The target is a putative transcriptional repressor of catechol dioxygenase from the Terrabacteria group.

Target sequence: MAATDPTPTRSSLLYELLGKRWTALIIRQLVDGPKRFRELLIAMPNINDKVLAQRLKELQQHQILTRQVFAEVPVRVEYSLTERGEDLKPVIAAIDAWNARWDPDGA

Starting nanobody, numbered sequentially like the target: QVQLQESGGGLVQPGGSLRLSCAASGSITSSSVVGWYRQAPGKQREPVAISAFGDVTYYAEPVKGRFTISRDNAQNKVYLQMNSLKPEDTAVYYCWLRGPFSRRGSWGQGTQVTVSS

All structures here are computed, and every statement about binding is inferred from them rather than measured.

Q: The starting nanobody is the reference. Its V56 in CDR2 rests against target A93, and its P100 in CDR3 makes a backbone hydrogen bond to target Q29. What do V56D and P100D do?

A: They are predicted to impair binding severely, and the reference stays. No reliable bound arrangement emerges. Burying a charge against alanine is probably costly, though losing proline's rigidity could also matter.

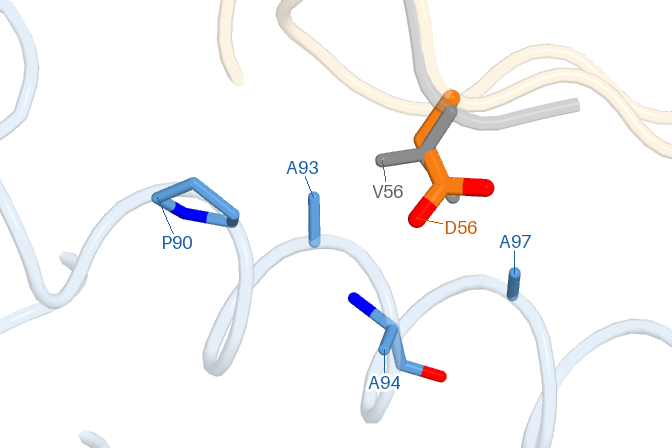
V56D near target P90, A93, A94 and A97, with the old side chain gray, the new one orange and target residues blue. The close-ups each come from a single predicted structure, whose polar contacts are dashed; the text follows the consensus of the predictions, so the two can differ.

Q: Binder T29 in CDR1 hydrogen-bonds to target D32. How does T29Y fare?

A: Predicted binding is essentially unchanged, so the edit is dropped. The tyrosine only grazes D32, suggesting that the threonine's hydrogen bond is dispensable.

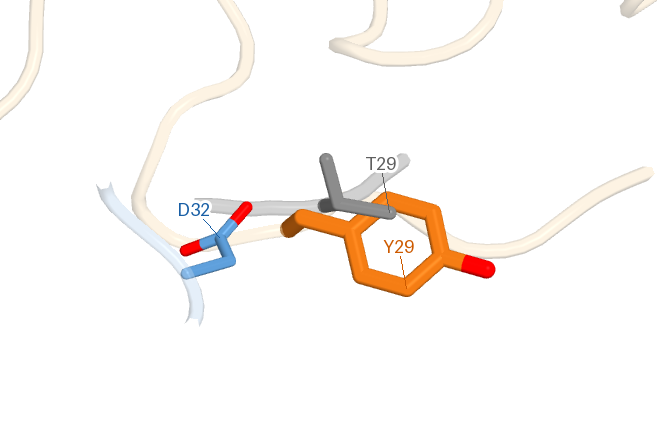
T29Y beside target D32.

Q: Binder S31 in CDR1 touches target V31 and hydrogen-bonds to D32 and, through its backbone, R28. Binder Y58 in CDR2 lies against target R101. What follows from S31E with Y58F?

A: The pair is predicted to impair binding greatly and is discarded. F58 keeps the R101 contact, but E31 now meets target R28 and Q29, hydrogen-bonding to the latter, and binder T29 loses its bond to D32. Repulsion between the glutamate and D32 may displace the loop.

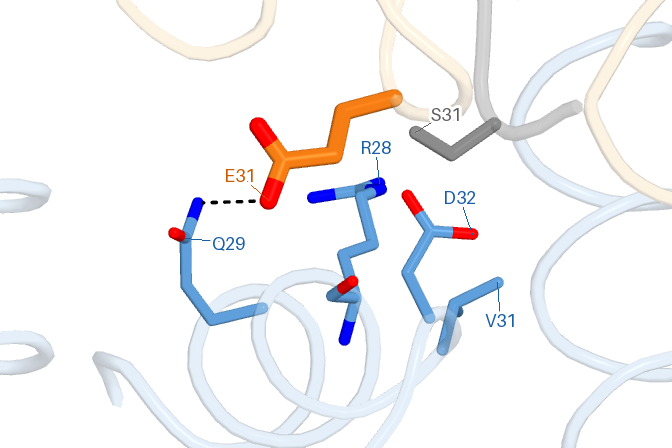
S31E among target R28, Q29, V31 and D32.

Q: Binder S31 touches target R28, V31 and D32, while G54 in CDR2 has no lasting contact. What about S31V with G54A?

A: This variant is predicted to improve binding and becomes the reference. The new valine sits against target V31 and D32, and A54 reaches K89 and P90. Binder I50 gains target A97, and V56 gains P90. Added nonpolar contact seems to outweigh the loss of CDR1's hydrogen bonds to D32, though the credit cannot be divided between the edits.

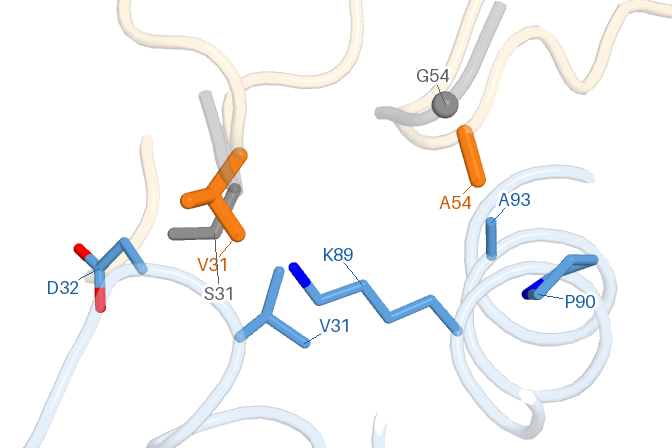
S31V and G54A with target V31, D32, K89, P90 and A93.

Q: Binder V56 now covers target P90 and A93. What is the effect of V56I?

A: The prediction hardly moves, and valine stays. Isoleucine touches the same two residues, so its extra carbon apparently adds little on this nonpolar patch.

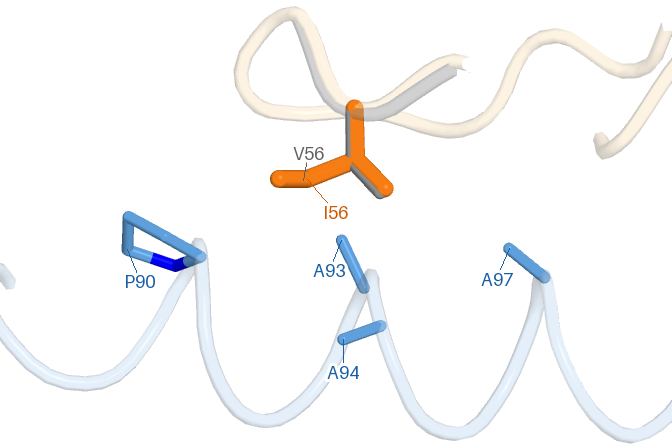
V56I facing target P90, A93, A94 and A97.

Q: Binder Y58 contacts target R101, and R98 in CDR3 hydrogen-bonds to the backbone of target D96. How do Y58F and R98K compare?

A: They are predicted to leave binding about level and are not kept. F58 still meets R101, while K98 gives up the bond and brushes target G106. Neither that bond nor the tyrosine hydroxyl looks essential. The tolerance of Y58F also points to S31E as the likelier problem in their earlier pairing.

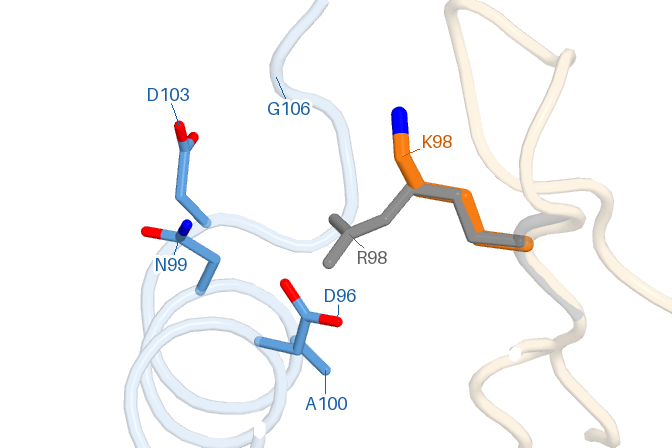
R98K near target D96, N99, A100, D103 and G106.

Q: Binder F53 in CDR2 nestles among target V31, K89, I92 and A93, and R103 in CDR3 skims target D105 and G106. What happens with F53I and R103G?

A: Together they are predicted to impair binding sharply, so the reference stands. I53 loses K89, binder A54 and V56 lose P90, and I50 loses A97. G103 makes only faint contacts. The smaller side chain at 53 may seat CDR2 less well, although glycine could also loosen CDR3.

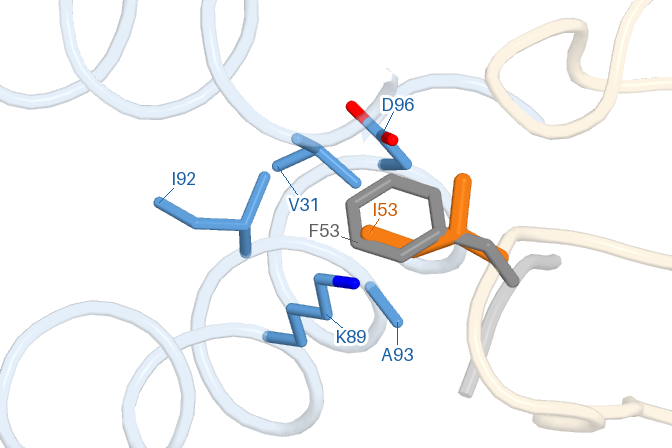
F53I amid target V31, K89, I92, A93 and D96.

Q: In CDR3, the backbone of P100 now hydrogen-bonds to target R28, and R104 leans on target D105. What comes of P100L with R104S?

A: No real change in binding is predicted, and both are dropped. L100 keeps the backbone bond and adds contact with target R28 and V31, while S104 loses steady contact. Gains and losses may cancel, but proline itself appears unnecessary.

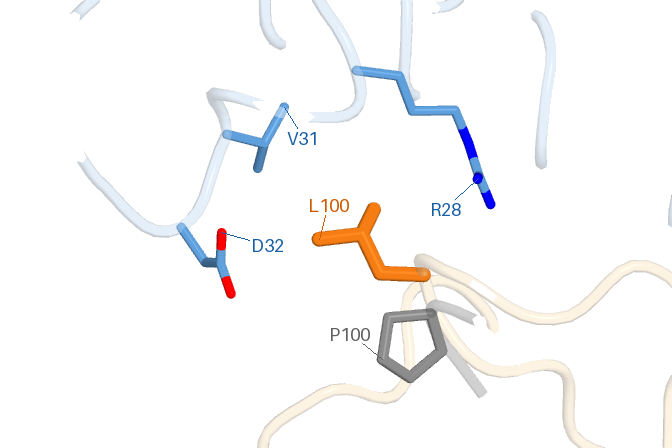
P100L beside target R28, V31 and D32.

Q: Binder I50 in CDR2 lies against target A97, A100 and R101, and G99 in CDR3 lightly touches target R28. How do I50Y and G99A perform?

A: The variant is predicted to impair binding heavily and is set aside. It has no dependable modelled position on the target. Tyrosine may be too bulky for the close fit against two helix alanines, though a contribution from G99A cannot be excluded.

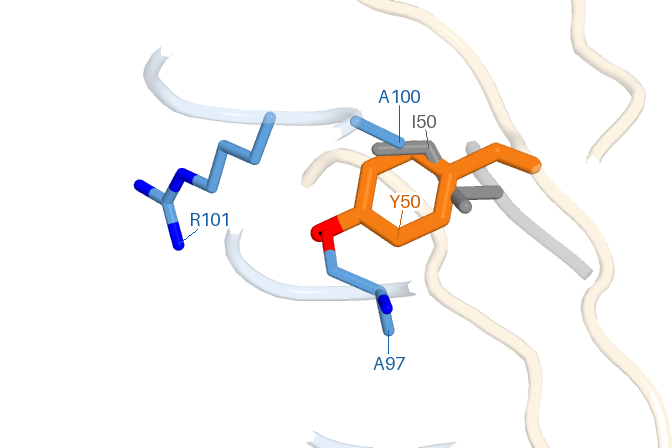
I50Y with target A97, A100 and R101.

Q: Binder V33 in CDR1 contacts target D96, and F101 in CDR3 just reaches target Q29. What do V33T and F101N bring?

A: These edits are predicted to improve binding, and both enter the reference. N101 hydrogen-bonds to Q29, while T33 only brushes target D96 and A100. An amide plausibly suits the polar glutamine better than a scarcely used ring does, but this pair alone cannot show which edit matters.

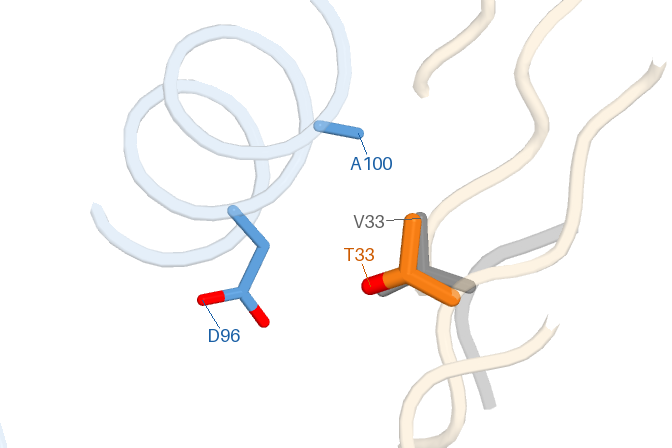
V33T near target D96 and A100.

Q: Binder T33 sits loosely by target D96 and A100, and Y58 rests on target R101. What is the result of T33N with Y58R?

A: They are predicted to impair binding substantially and are not adopted. N33 gains a hydrogen bond to D96, but R58 leaves R101 and merely grazes target A94 and A97. Binder V31 also loses a backbone bond to target R28. Repulsion between the two arginines is a plausible cause, and the new bond evidently does not rescue the variant.

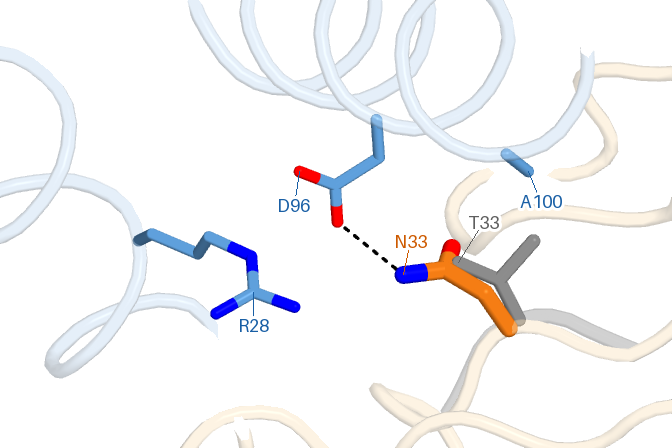
T33N with target R28, D96 and A100.

Q: Binder Y58 contacts target R101, whereas S102 in CDR3 has no persistent partner. What do Y58W and S102A change?

A: Binding is predicted to stay much the same, as does the reference. W58 meets R101, although binder I50 loses it, and A102 remains unengaged. Another aromatic ring seems to serve equally well, as flat rings pair readily with arginine.

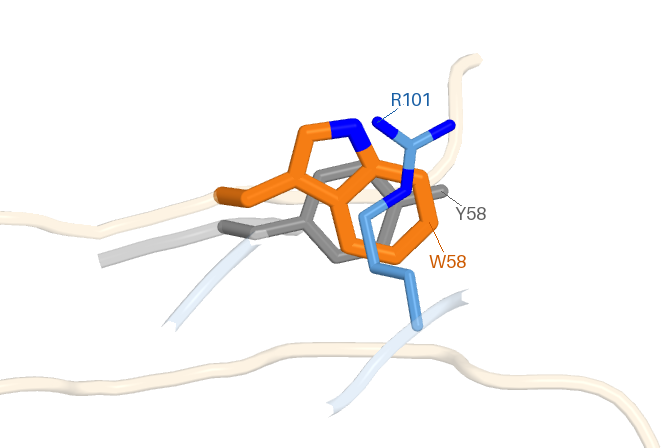
Y58W beside target R101.

Q: Binder I50 spans target A97, A100 and R101, with Y58 also on R101. How does I50D with Y58F turn out?

A: The combination is predicted to impair binding drastically and is dropped. The nanobody finds no convincing placement. Since Y58F was tolerated earlier, suspicion falls on I50D: even with R101 nearby, burying a carboxylate against alanines is likely expensive.

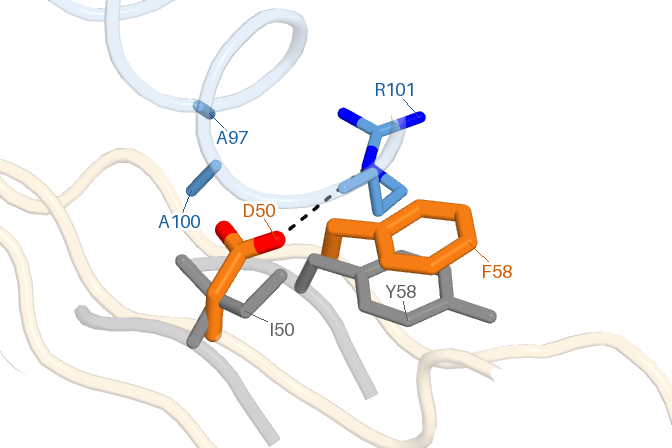
I50D and Y58F with target A97, A100 and R101.

Q: Binder T33 makes light contact with target D96 and A100, and R98 with D96. What about T33V with R98K?

A: The pair is predicted to be roughly neutral for binding and is not kept. V33 settles against D96, and K98 skims target G106 and A107. Because R98K was tolerated before, the harmless return to valine hints that F101N supplied the earlier gain.

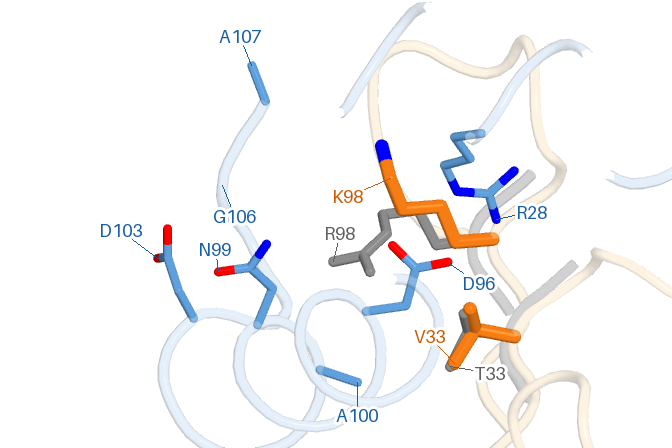
T33V and R98K near target R28, D96, N99, A100, D103, G106 and A107.

Q: Binder Y58 lies on target R101, and G99 grazes target R28. Where do Y58I and G99Q lead?

A: They are predicted to impair binding, and the reference holds. I58 touches target A97 instead of R101, and Q99 finds no stable partner. This fits a preference for a ring at 58, though the loop may also need glycine's flexibility.

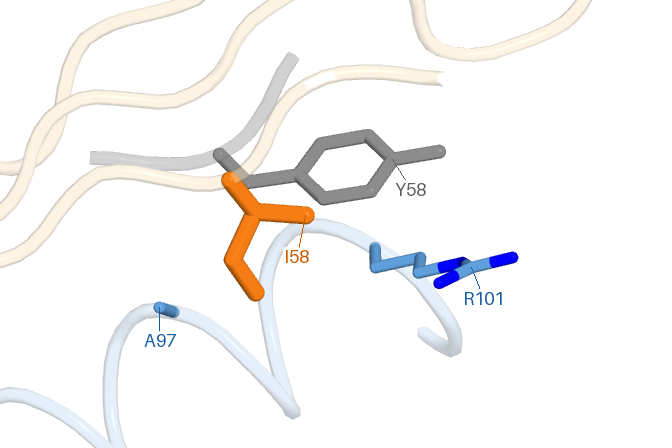
Y58I near target A97 and R101.

Q: Binder F53 contacts target V31, K89, I92 and A93, and R104 contacts target D105. What do F53L and R104I do?

A: This variant is predicted to impair binding by a wide margin and is discarded. L53 keeps only K89 and A93, binder I50 loses A97, and A54 loses K89. I104 just brushes target D105 and A107. Arginine 104 was replaceable in an earlier pair, so a poorly filled site at 53 is the likelier cause.

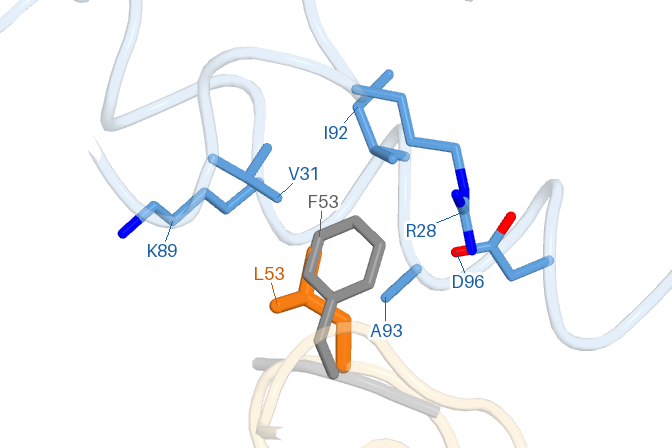
F53L among target R28, V31, K89, I92, A93 and D96.

Q: Binder F53 has those same four partners, and R103 skims target D105, G106 and A107. How does F53V with R103G fare?

A: It is predicted to impair binding and is not carried forward. V53 retains only A93, binder I50 and A54 again lose contacts, and G103 stays peripheral. Aliphatic side chains seem unable to cover what the ring covers. The contacts do not explain why this setback is milder than those with isoleucine or leucine.

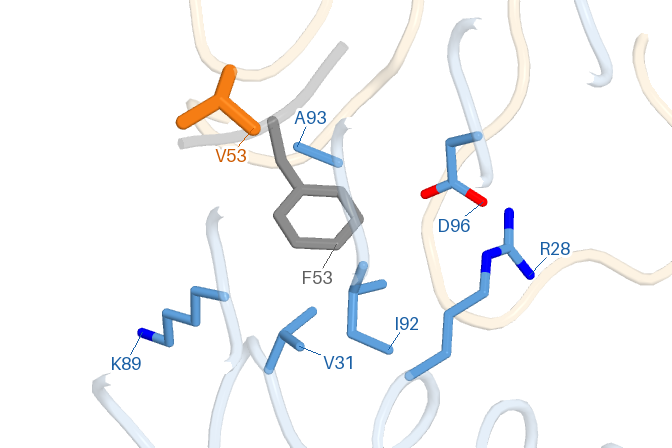
F53V among target R28, V31, K89, I92, A93 and D96.

Q: Binder S30 in CDR1 makes only glancing contact with target D32. What is the effect of S30Y?

A: The edit is predicted to improve binding and joins the reference. Y30 lightly touches target V31, D32 and K89, while binder V31 trades its backbone bond to target R28 for nonbonded contact with it. The ring may cover more of the interface's edge, but such faint contacts explain the gain only partly.

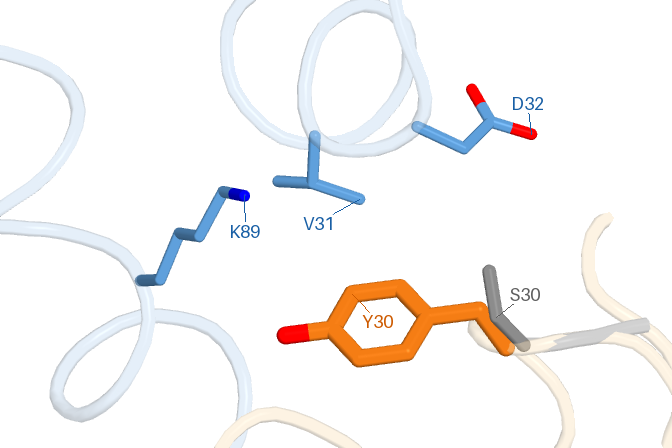
S30Y near target V31, D32 and K89.

The best design overall carries S30Y, S31V, V33T, G54A and F101N. Its interface is modelled with confidence, and it is predicted to bind far better than the start.

Final sequence: QVQLQESGGGLVQPGGSLRLSCAASGSITYVSTVGWYRQAPGKQREPVAISAFADVTYYAEPVKGRFTISRDNAQNKVYLQMNSLKPEDTAVYYCWLRGPNSRRGSWGQGTQVTVSS

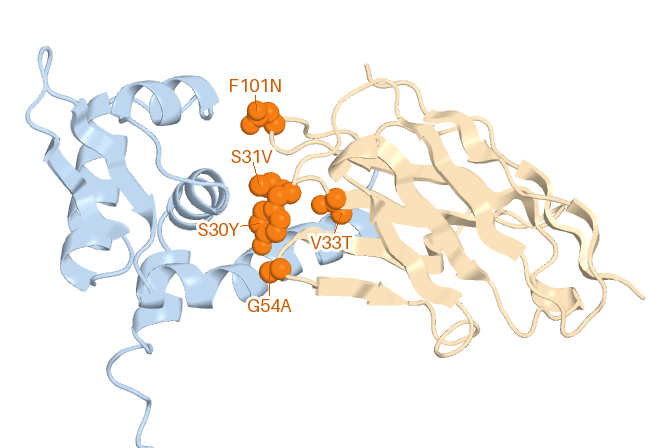
The final complex, with the target pale blue, the binder pale orange and the side chains that differ from the start as orange spheres.

The predictions favor close, largely nonpolar contact between CDR2 and the target helix running from K89 to R101. That means phenylalanine at binder position 53 against target V31, K89, I92 and A93, isoleucine at 50 over A97 and A100, valine or isoleucine at 56 over P90 and A93, and an aromatic ring at 58 against R101. Valine at 31 and alanine at 54 are favored as a pair.

Around this core, the predictions favor tyrosine at binder position 30 and probably asparagine at 101, facing target Q29, while 33 accepts threonine or valine. Binder Y37, W96 and W107 hold target A100, P104 and D105 in the final model, but were never varied. Positions 29, 98, 102 and 104 appear more forgiving.

The predictions argue against acidic residues at binder positions 31, 50 and 56, tyrosine at 50, aliphatic replacements at 53 and nonaromatic ones at 58. Each was tried alongside another edit, so these warnings are inferences, as is the case for keeping G99 and R103.